# Substitutions along a strand and a helix: a minibinder for a BC1872 family protein

The target is a BC1872 family protein from Paenibacillus oleatilyticus: MNEQQVRDMKPGRELDALVAKAMGWTNFSPIDPNCDHAVGVDGYRRNFALDPSDGKQKPFPLYSTDISAAWEVVEKFPLSIIERTEIFVGEVTYTITIYPRSDSDAFYTESSREFPHAVCLAALLALRGEEQQ

The starting design is an 84-residue minibinder: MKKKIRTKFVVIRKNGKNYDVLFIYDEDTDDLIDARIYPTDDPDFLEVVEIIFKYILRTGIRSVDLTIKFGDRKYDRYIKKKLN

Modelled complex:
């Protein structure tokens, strides 16, 4: 997935799953974009994965829509700069710049009308870049 | 006449801590005229000030008569910087 494909992703469980993978979650159940999590009529779970912190299968966090979940992602990085810009009344844009390494000036900047969304976009680019050997 | 101002709120998240930065601009010229950092009594305050300088330079924010001062006490710091 290239940078433009990431930037085109909307808030939702597909984006959340990519962030969860980057956060170390594994063993993903099928992704259902229409709910937070569920057990389907077929008895199989939707939007679950293995939490690396305790080894238990759980709903992966709503990273792209829940502010608290988004902050977990922000805390993974040593430095972030968050801007809130209001151009017109009710027209708010959030911009986050993530510096994934404290010993480097490398950074990743993304913007969205929703703060958790901007976090997910910037973090995906930063974490995928840092996963290179 | 009263000067029209515009504000911009920025949060710097560094090593698990939030630093609130209020940028104050002249609305008519779009020049940065002041920056206020909270909390002001944090032991890492000077590092945060450096981050703010880099942010101002990177984003091309224009300032007029901006002078960055570290007061006699680190708790009274305001960010002023001439971009040229």

The site centers on a target strand running from L79 to T85. Around it lie the target's helical W71 and V74, strand residues T97, Y99 and T109, and loop residues P78, D105 and F107.

The binder lays its first strand alongside, with backbone hydrogen bonds from its F9, V11, R13 and N15 to the target's R84, I82, S80 and P78, respectively. Its first helix adds I51, Y55 and R58, which reach the target's L79, I81, E83 and F107.

All structures and binding effects here are computed rather than measured, so they may be mistaken. Each round makes one or more substitutions in the binder and compares the result with the parent sequence, the best design up to that point.

## Round 1: V11->T

With V11->T, the predicted association with the target seems to hold. Threonine has roughly valine's shape, and both suit a strand. The binder's backbone hydrogen bond to target I82 is unchanged, and the parent sequence stays as it is.

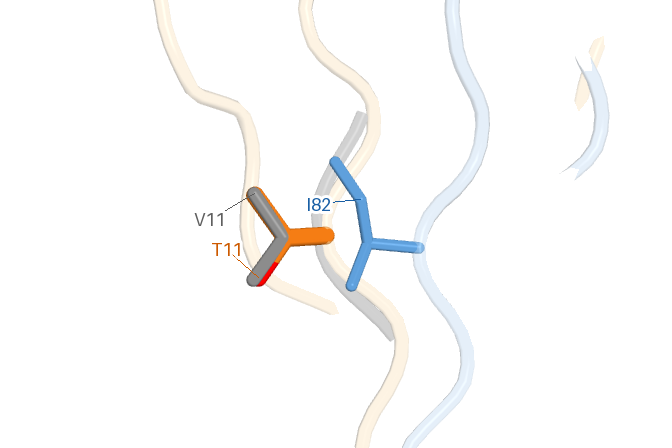
V11->T beside target I82, with the old side chain in gray, the new one in orange and target residues in blue. Only one of the repeated predictions is pictured each time, with dashes for its possible hydrogen bonds; some don't hold up in repeat predictions, and the text doesn't count them.

## Round 2: K14->M and Y55->L

Predicted binding after K14->M and Y55->L deteriorates, and the variant has no reliable placement on the target. In the parent sequence, binder K14 rests on target L79, while binder Y55 packs against target I81 and E83 and hydrogen bonds to the latter. Leucine cannot make that bond, a plausible cost, though either substitution could be responsible. Neither is kept.

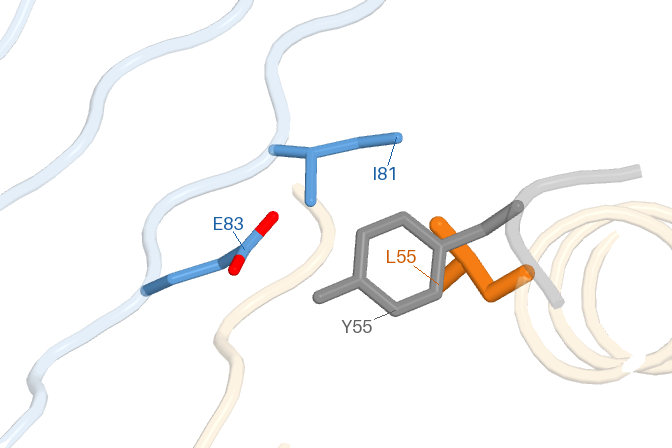
Y55->L with target I81 and E83.

## Round 3: K8->L and R13->V

In this model, K8->L and R13->V appear to leave the binder no better or worse at binding. Salt bridges from binder K8 to target E83 and binder R13 to target E75 disappear. Instead, L8 leans on target T85, and V13 meets the target's W71 as well as V74. Hydrophobic packing may be offsetting the lost charge pairs. The parent sequence stands.

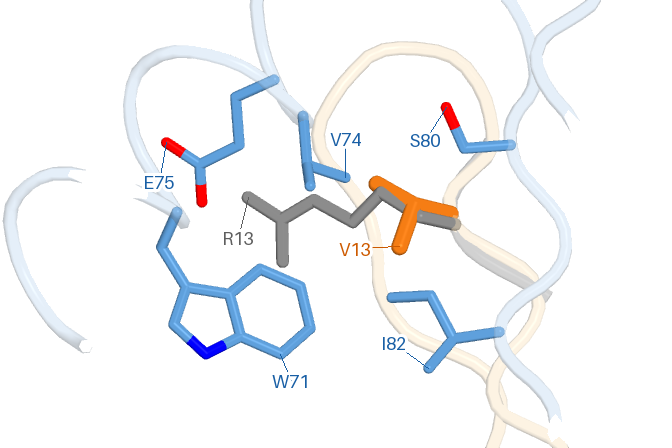
R13->V among target W71, V74, E75, S80 and I82.

## Round 4: I12->V and R13->V

I'd call I12->V with R13->V a predicted winner for binding. Binder V13 again trades the salt bridge for packing on target W71 and V74, keeping its backbone bond to target S80. Binder I12 lay against target I81, whereas the smaller V12 only grazes that stretch.

Perhaps compact side chains let the strands settle together, and this time K8 is retained, but neither substitution is tested alone. Both enter the parent sequence.

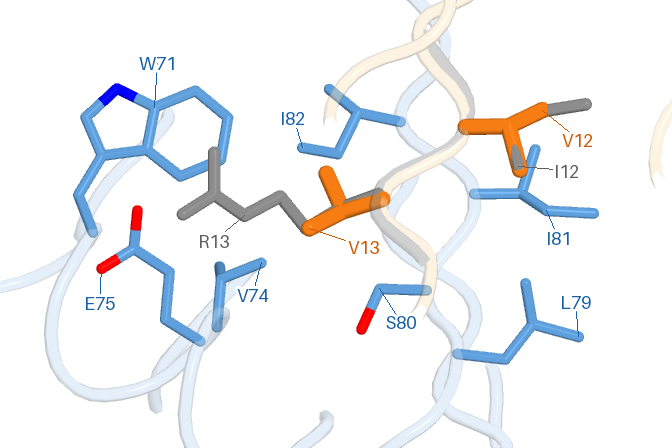
R13->V and I12->V with target W71, V74, E75 and L79 through I82.

## Round 5: F9->D, V11->T and Y55->H

Taken together, F9->D, V11->T and Y55->H appear to favor binding in the model. Binder positions 9 and 11 keep their backbone bonds to target R84 and I82. H55 preserves the hydrogen bond to target E83 and the packing on I81, and also touches T97. Binder R58 now reaches target Y99 and forms a salt bridge with target D105.

The smaller ring may let the helix sit differently, and aspartate may suit the positive R84 nearby. The credit cannot be divided, and all three are carried forward.

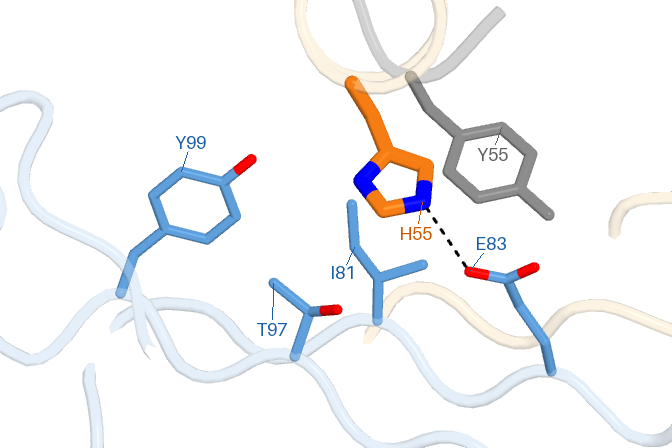
Y55->H with target I81, E83, T97 and Y99.

## Round 6: K8->W and D9->E

With K8->W and D9->E, the modelled association seems to deteriorate sharply. Binder W8 still touches target E83 but cannot form a salt bridge, and E9 loses the backbone bond to target R84. Farther away, binder R58 leaves target Y99 and binder T59 meets target F107. This end of the strand pairing may be loosening, and both substitutions are dropped.

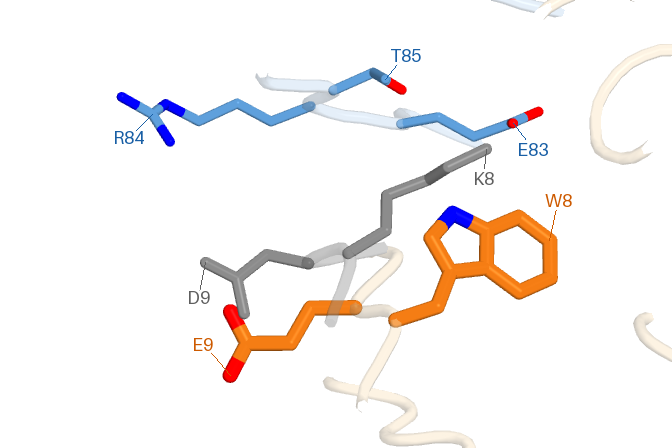
K8->W and D9->E beside target E83, R84 and T85.

## Round 7: V12->Y and R58->I

Computed binding after V12->Y and R58->I falls steeply, with no dependable bound structure. Tyrosine may crowd the spot where binder V12 skims target L79 to I81. Isoleucine lacks the reach and charge that binder R58 brings to target Y99, D105 and F107. Either could be the cause, and neither is adopted.

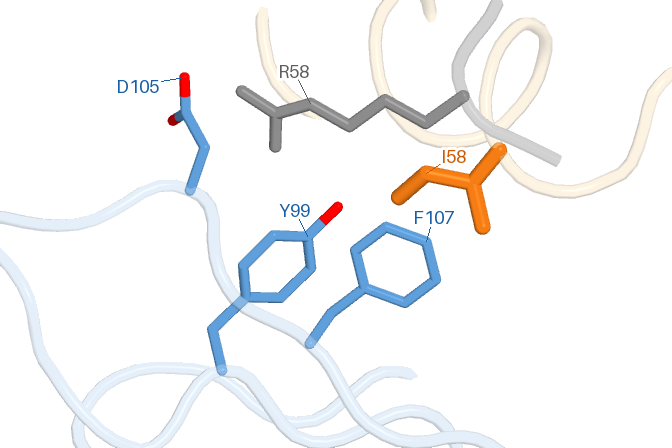
R58->I with target Y99, D105 and F107.

## Round 8: T11->I and V64->E

In this model, T11->I and V64->E appear to leave the binder much worse at binding. Binder I11 keeps the backbone bond to target I82 and even adds packing on target W71. Binder position 64, in a loop, has no stable contact with the target before or after. The contacts don't explain the loss, and the pair is discarded.

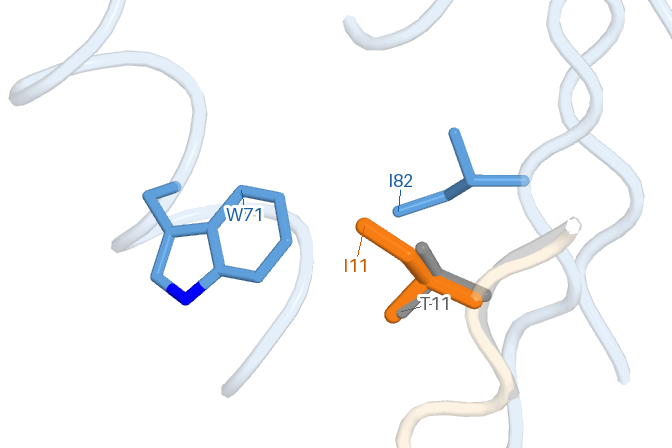
T11->I beside target W71 and I82.

## Round 9: D9->L

I'd call D9->L a heavy loser for predicted binding. The backbone bond to target R84 survives, while binder H55 gains packing on target E83 and binder R58 loses it on target Y99.

This single substitution shows that the side chain at position 9 matters in the model. Aspartate's negative charge may complement target R84, although no salt bridge appears between them. D9 stays.

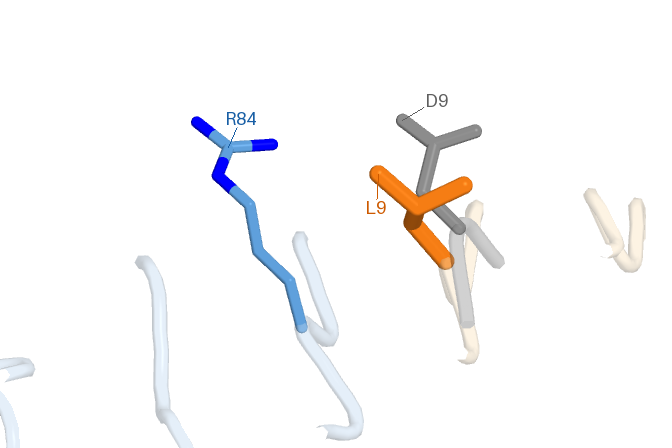
D9->L next to target R84.

## Round 10: R58->W

Taken on its own, R58->W appears to be binding-neutral in the prediction. Binder W58 still lies against target D105 and F107, but gives up the salt bridge and the contact with target Y99. A broad aromatic ring may compensate by covering this patch, so the charge looks dispensable. The parent sequence keeps R58.

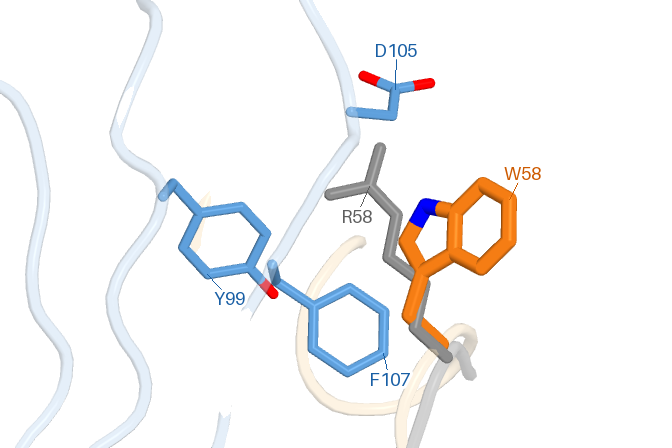
R58->W with target Y99, D105 and F107.

## Round 11: K8->E and H55->Y

With K8->E and H55->Y, the predicted association seems to weaken greatly. Binder E8 puts a negative charge close to target E83, replacing a salt bridge with likely repulsion. Binder Y55 retains the hydrogen bond to E83 and packing on target I81, but loses target T97. The charge reversal is the more obvious suspect, though it isn't isolated. Both are set aside.

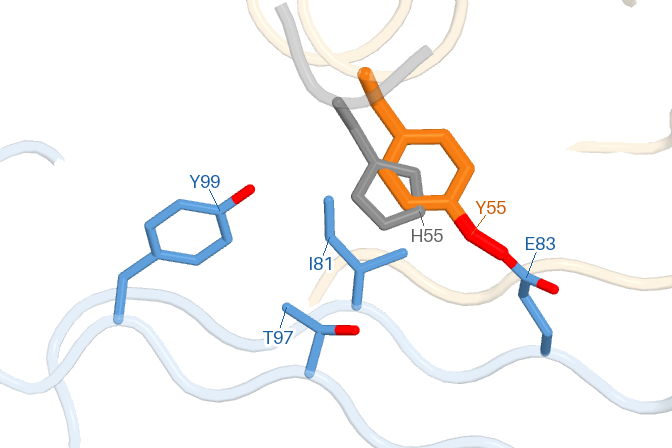
H55->Y with target I81, E83, T97 and Y99.

## Round 12: D9->L, T11->P and I51->M

Modelled binding after D9->L, T11->P and I51->M deteriorates severely, and no convincing complex emerges. D9->L is already costly alone. Proline lacks a backbone NH and fits strands poorly, so it probably disrupts pairing with target I82. Methionine also alters the side chain resting on target L79, to unknown effect. None is kept.

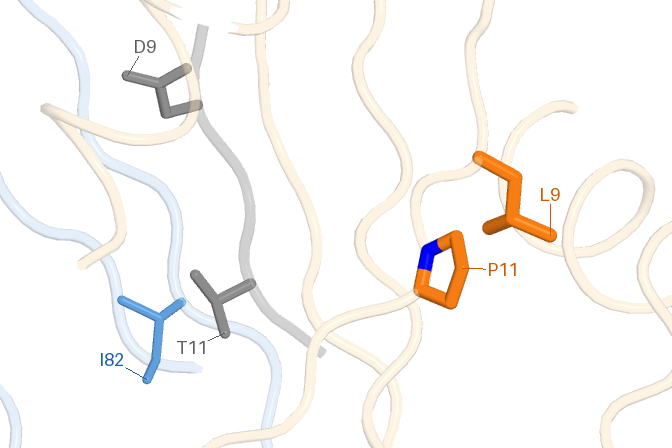
T11->P and D9->L near target I82, with the variant laid onto the earlier design's pose.

## Round 13: I51->Y

In this model, I51->Y appears to leave the binder far worse at binding, and its position on the target becomes uncertain. Binder I51 makes an aliphatic contact between the helix and target L79. A long, rigid ring with a polar tip may simply not fit there. I51 remains.

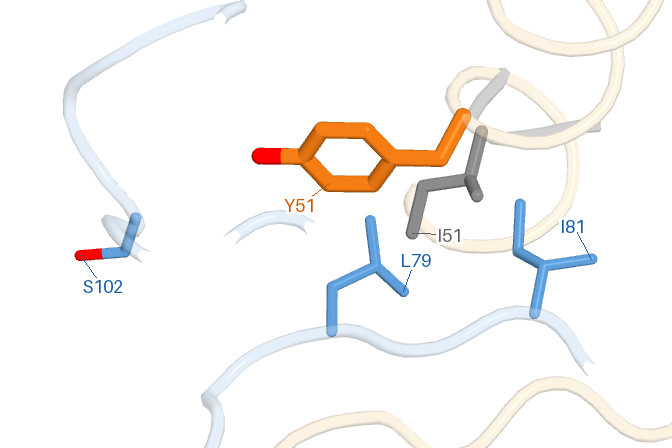
I51->Y with target L79, I81 and S102.

## Round 14: V10->P, V12->L and V13->I

I'd call V10->P, V12->L and V13->I, as a set, a major loser for predicted binding. The model cannot place this variant with confidence. Proline probably distorts the binder strand where V10 packs on target E83. The other two add bulk near target I81 and W71, but their individual effects are unknown. The valines stay.

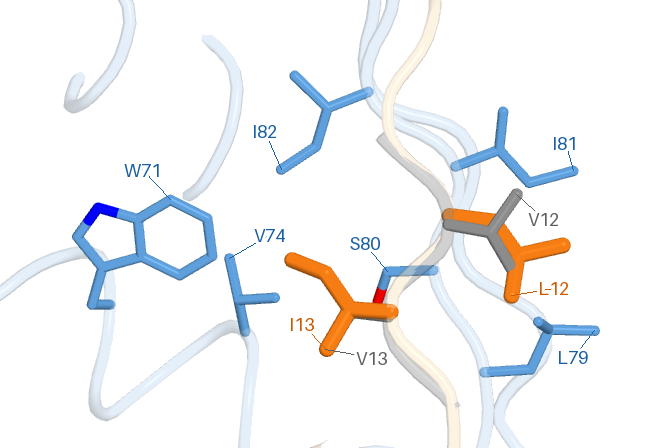
V13->I and V12->L with target W71, V74 and L79 through I82.

## Round 15: H55->D

Taken on its own, H55->D appears to strongly disfavor binding in the model, leaving no trustworthy pose. Binder H55 packs on target I81 and T97 and hydrogen bonds to target E83. Aspartate offers less packing surface and would bring a negative charge toward that glutamate, which could explain the drop. H55 is retained.

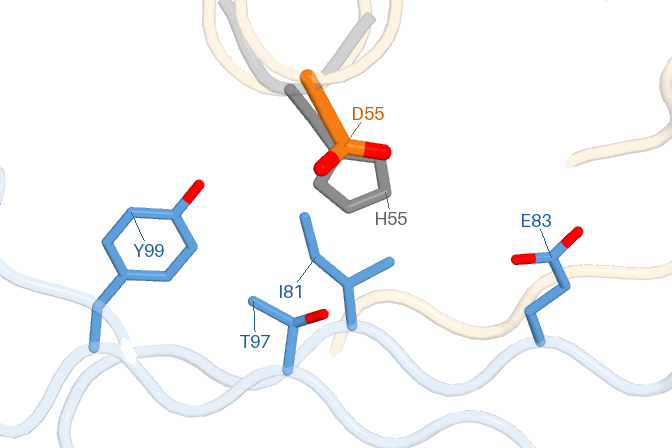
H55->D with target I81, E83, T97 and Y99.

## Round 16: V10->Q

With V10->Q, the computed association seems to deteriorate drastically, again without a well-defined complex. Binder V10 packs against target E83, and valine's branched shape favors strands. A flexible, polar glutamine may both fit less well and do less to hold the strand in shape. The substitution is rejected.

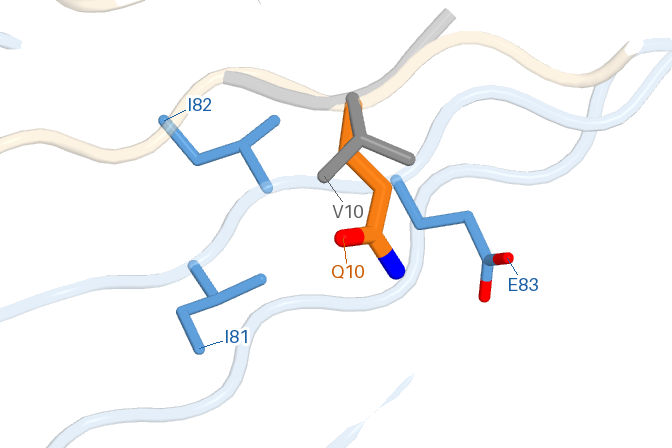
V10->Q beside target I81, I82 and E83.

## Round 17: T59->M

Predicted binding after T59->M improves. Binder T59 has no consistent contact with the target in the parent sequence, whereas M59 reaches target F107. Methionine's long, flexible, sulfur-containing side chain suits an aromatic ring, and the new contact probably accounts for the gain, even though binder R58 stops packing on target Y99. M59 joins the parent sequence.

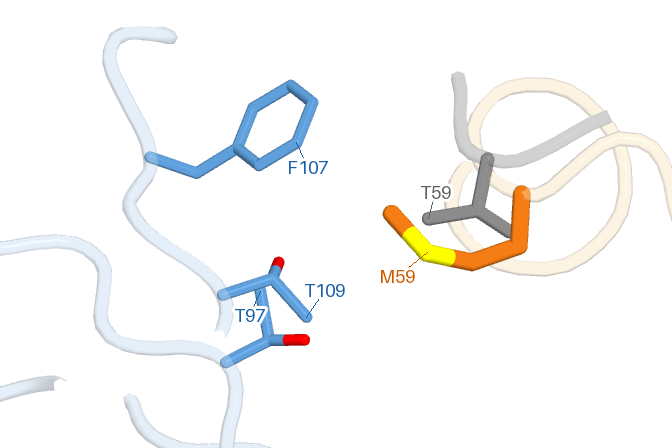
T59->M with target T97, F107 and T109.

## Round 18: K8->M and K14->Y

In this model, K8->M and K14->Y appear to leave the binder much worse at binding. Binder K8 forms a salt bridge with target E83 and packs on R84 and T85, while M8 only brushes them. Binder Y14 gains packing on target L79, which K14 scarcely reaches by now. The lost lysine contacts may outweigh that gain, though the tyrosine could also be unfavorable. Neither is carried forward.

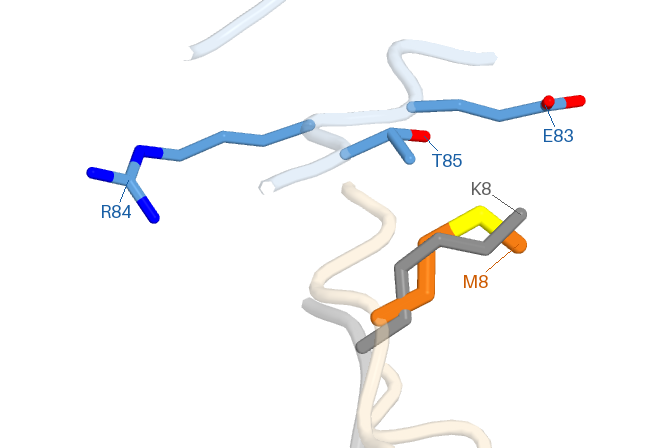
K8->M beside target E83, R84 and T85.

## The final design

The best design overall is the one from round 17: MKKKIRTKDVTVVKNGKNYDVLFIYDEDTDDLIDARIYPTDDPDFLEVVEIIFKHILRMGIRSVDLTIKFGDRKYDRYIKKKLN

It carries F9->D, V11->T, I12->V, R13->V, Y55->H and T59->M. Its interface is modelled with confidence, and it is predicted to bind far better than the starting design.

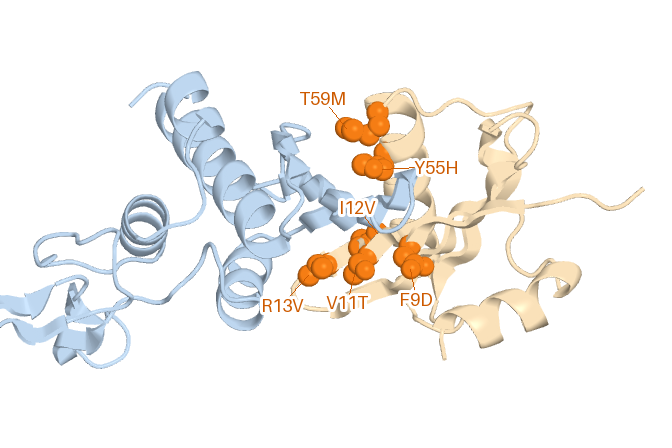
The whole final complex, with the target in pale blue, the binder in pale orange and side chains that differ from the start as orange spheres.

## What this target wants from a binder

The predictions favor a paired strand, with binder positions 9, 11, 13 and 15 hydrogen bonding to the backbone of target R84, I82, S80 and P78. Compact side chains suit it: aspartate at 9, valine at 10 and 12, threonine or valine at 11, and valine at 13 against target W71 and V74.

Around target E83, they favor lysine at binder position 8 and a hydrogen-bonding ring at 55, where histidine is part of the best design. No variant replacing K8 improves, although each also changes something else.

Along the binder helix, the model prefers isoleucine at 51 against target L79 and I81, a large arginine or tryptophan at 58 over target D105 and F107, and methionine at 59 reaching F107.

The clearest things to avoid are leucine at 9, glutamine at 10, tyrosine at 51 and aspartate at 55, each predicted to be very costly alone. Prolines in the strand, extra bulk at 12 and a negative charge at 8 also look unfavorable, though that evidence comes only from combined substitutions.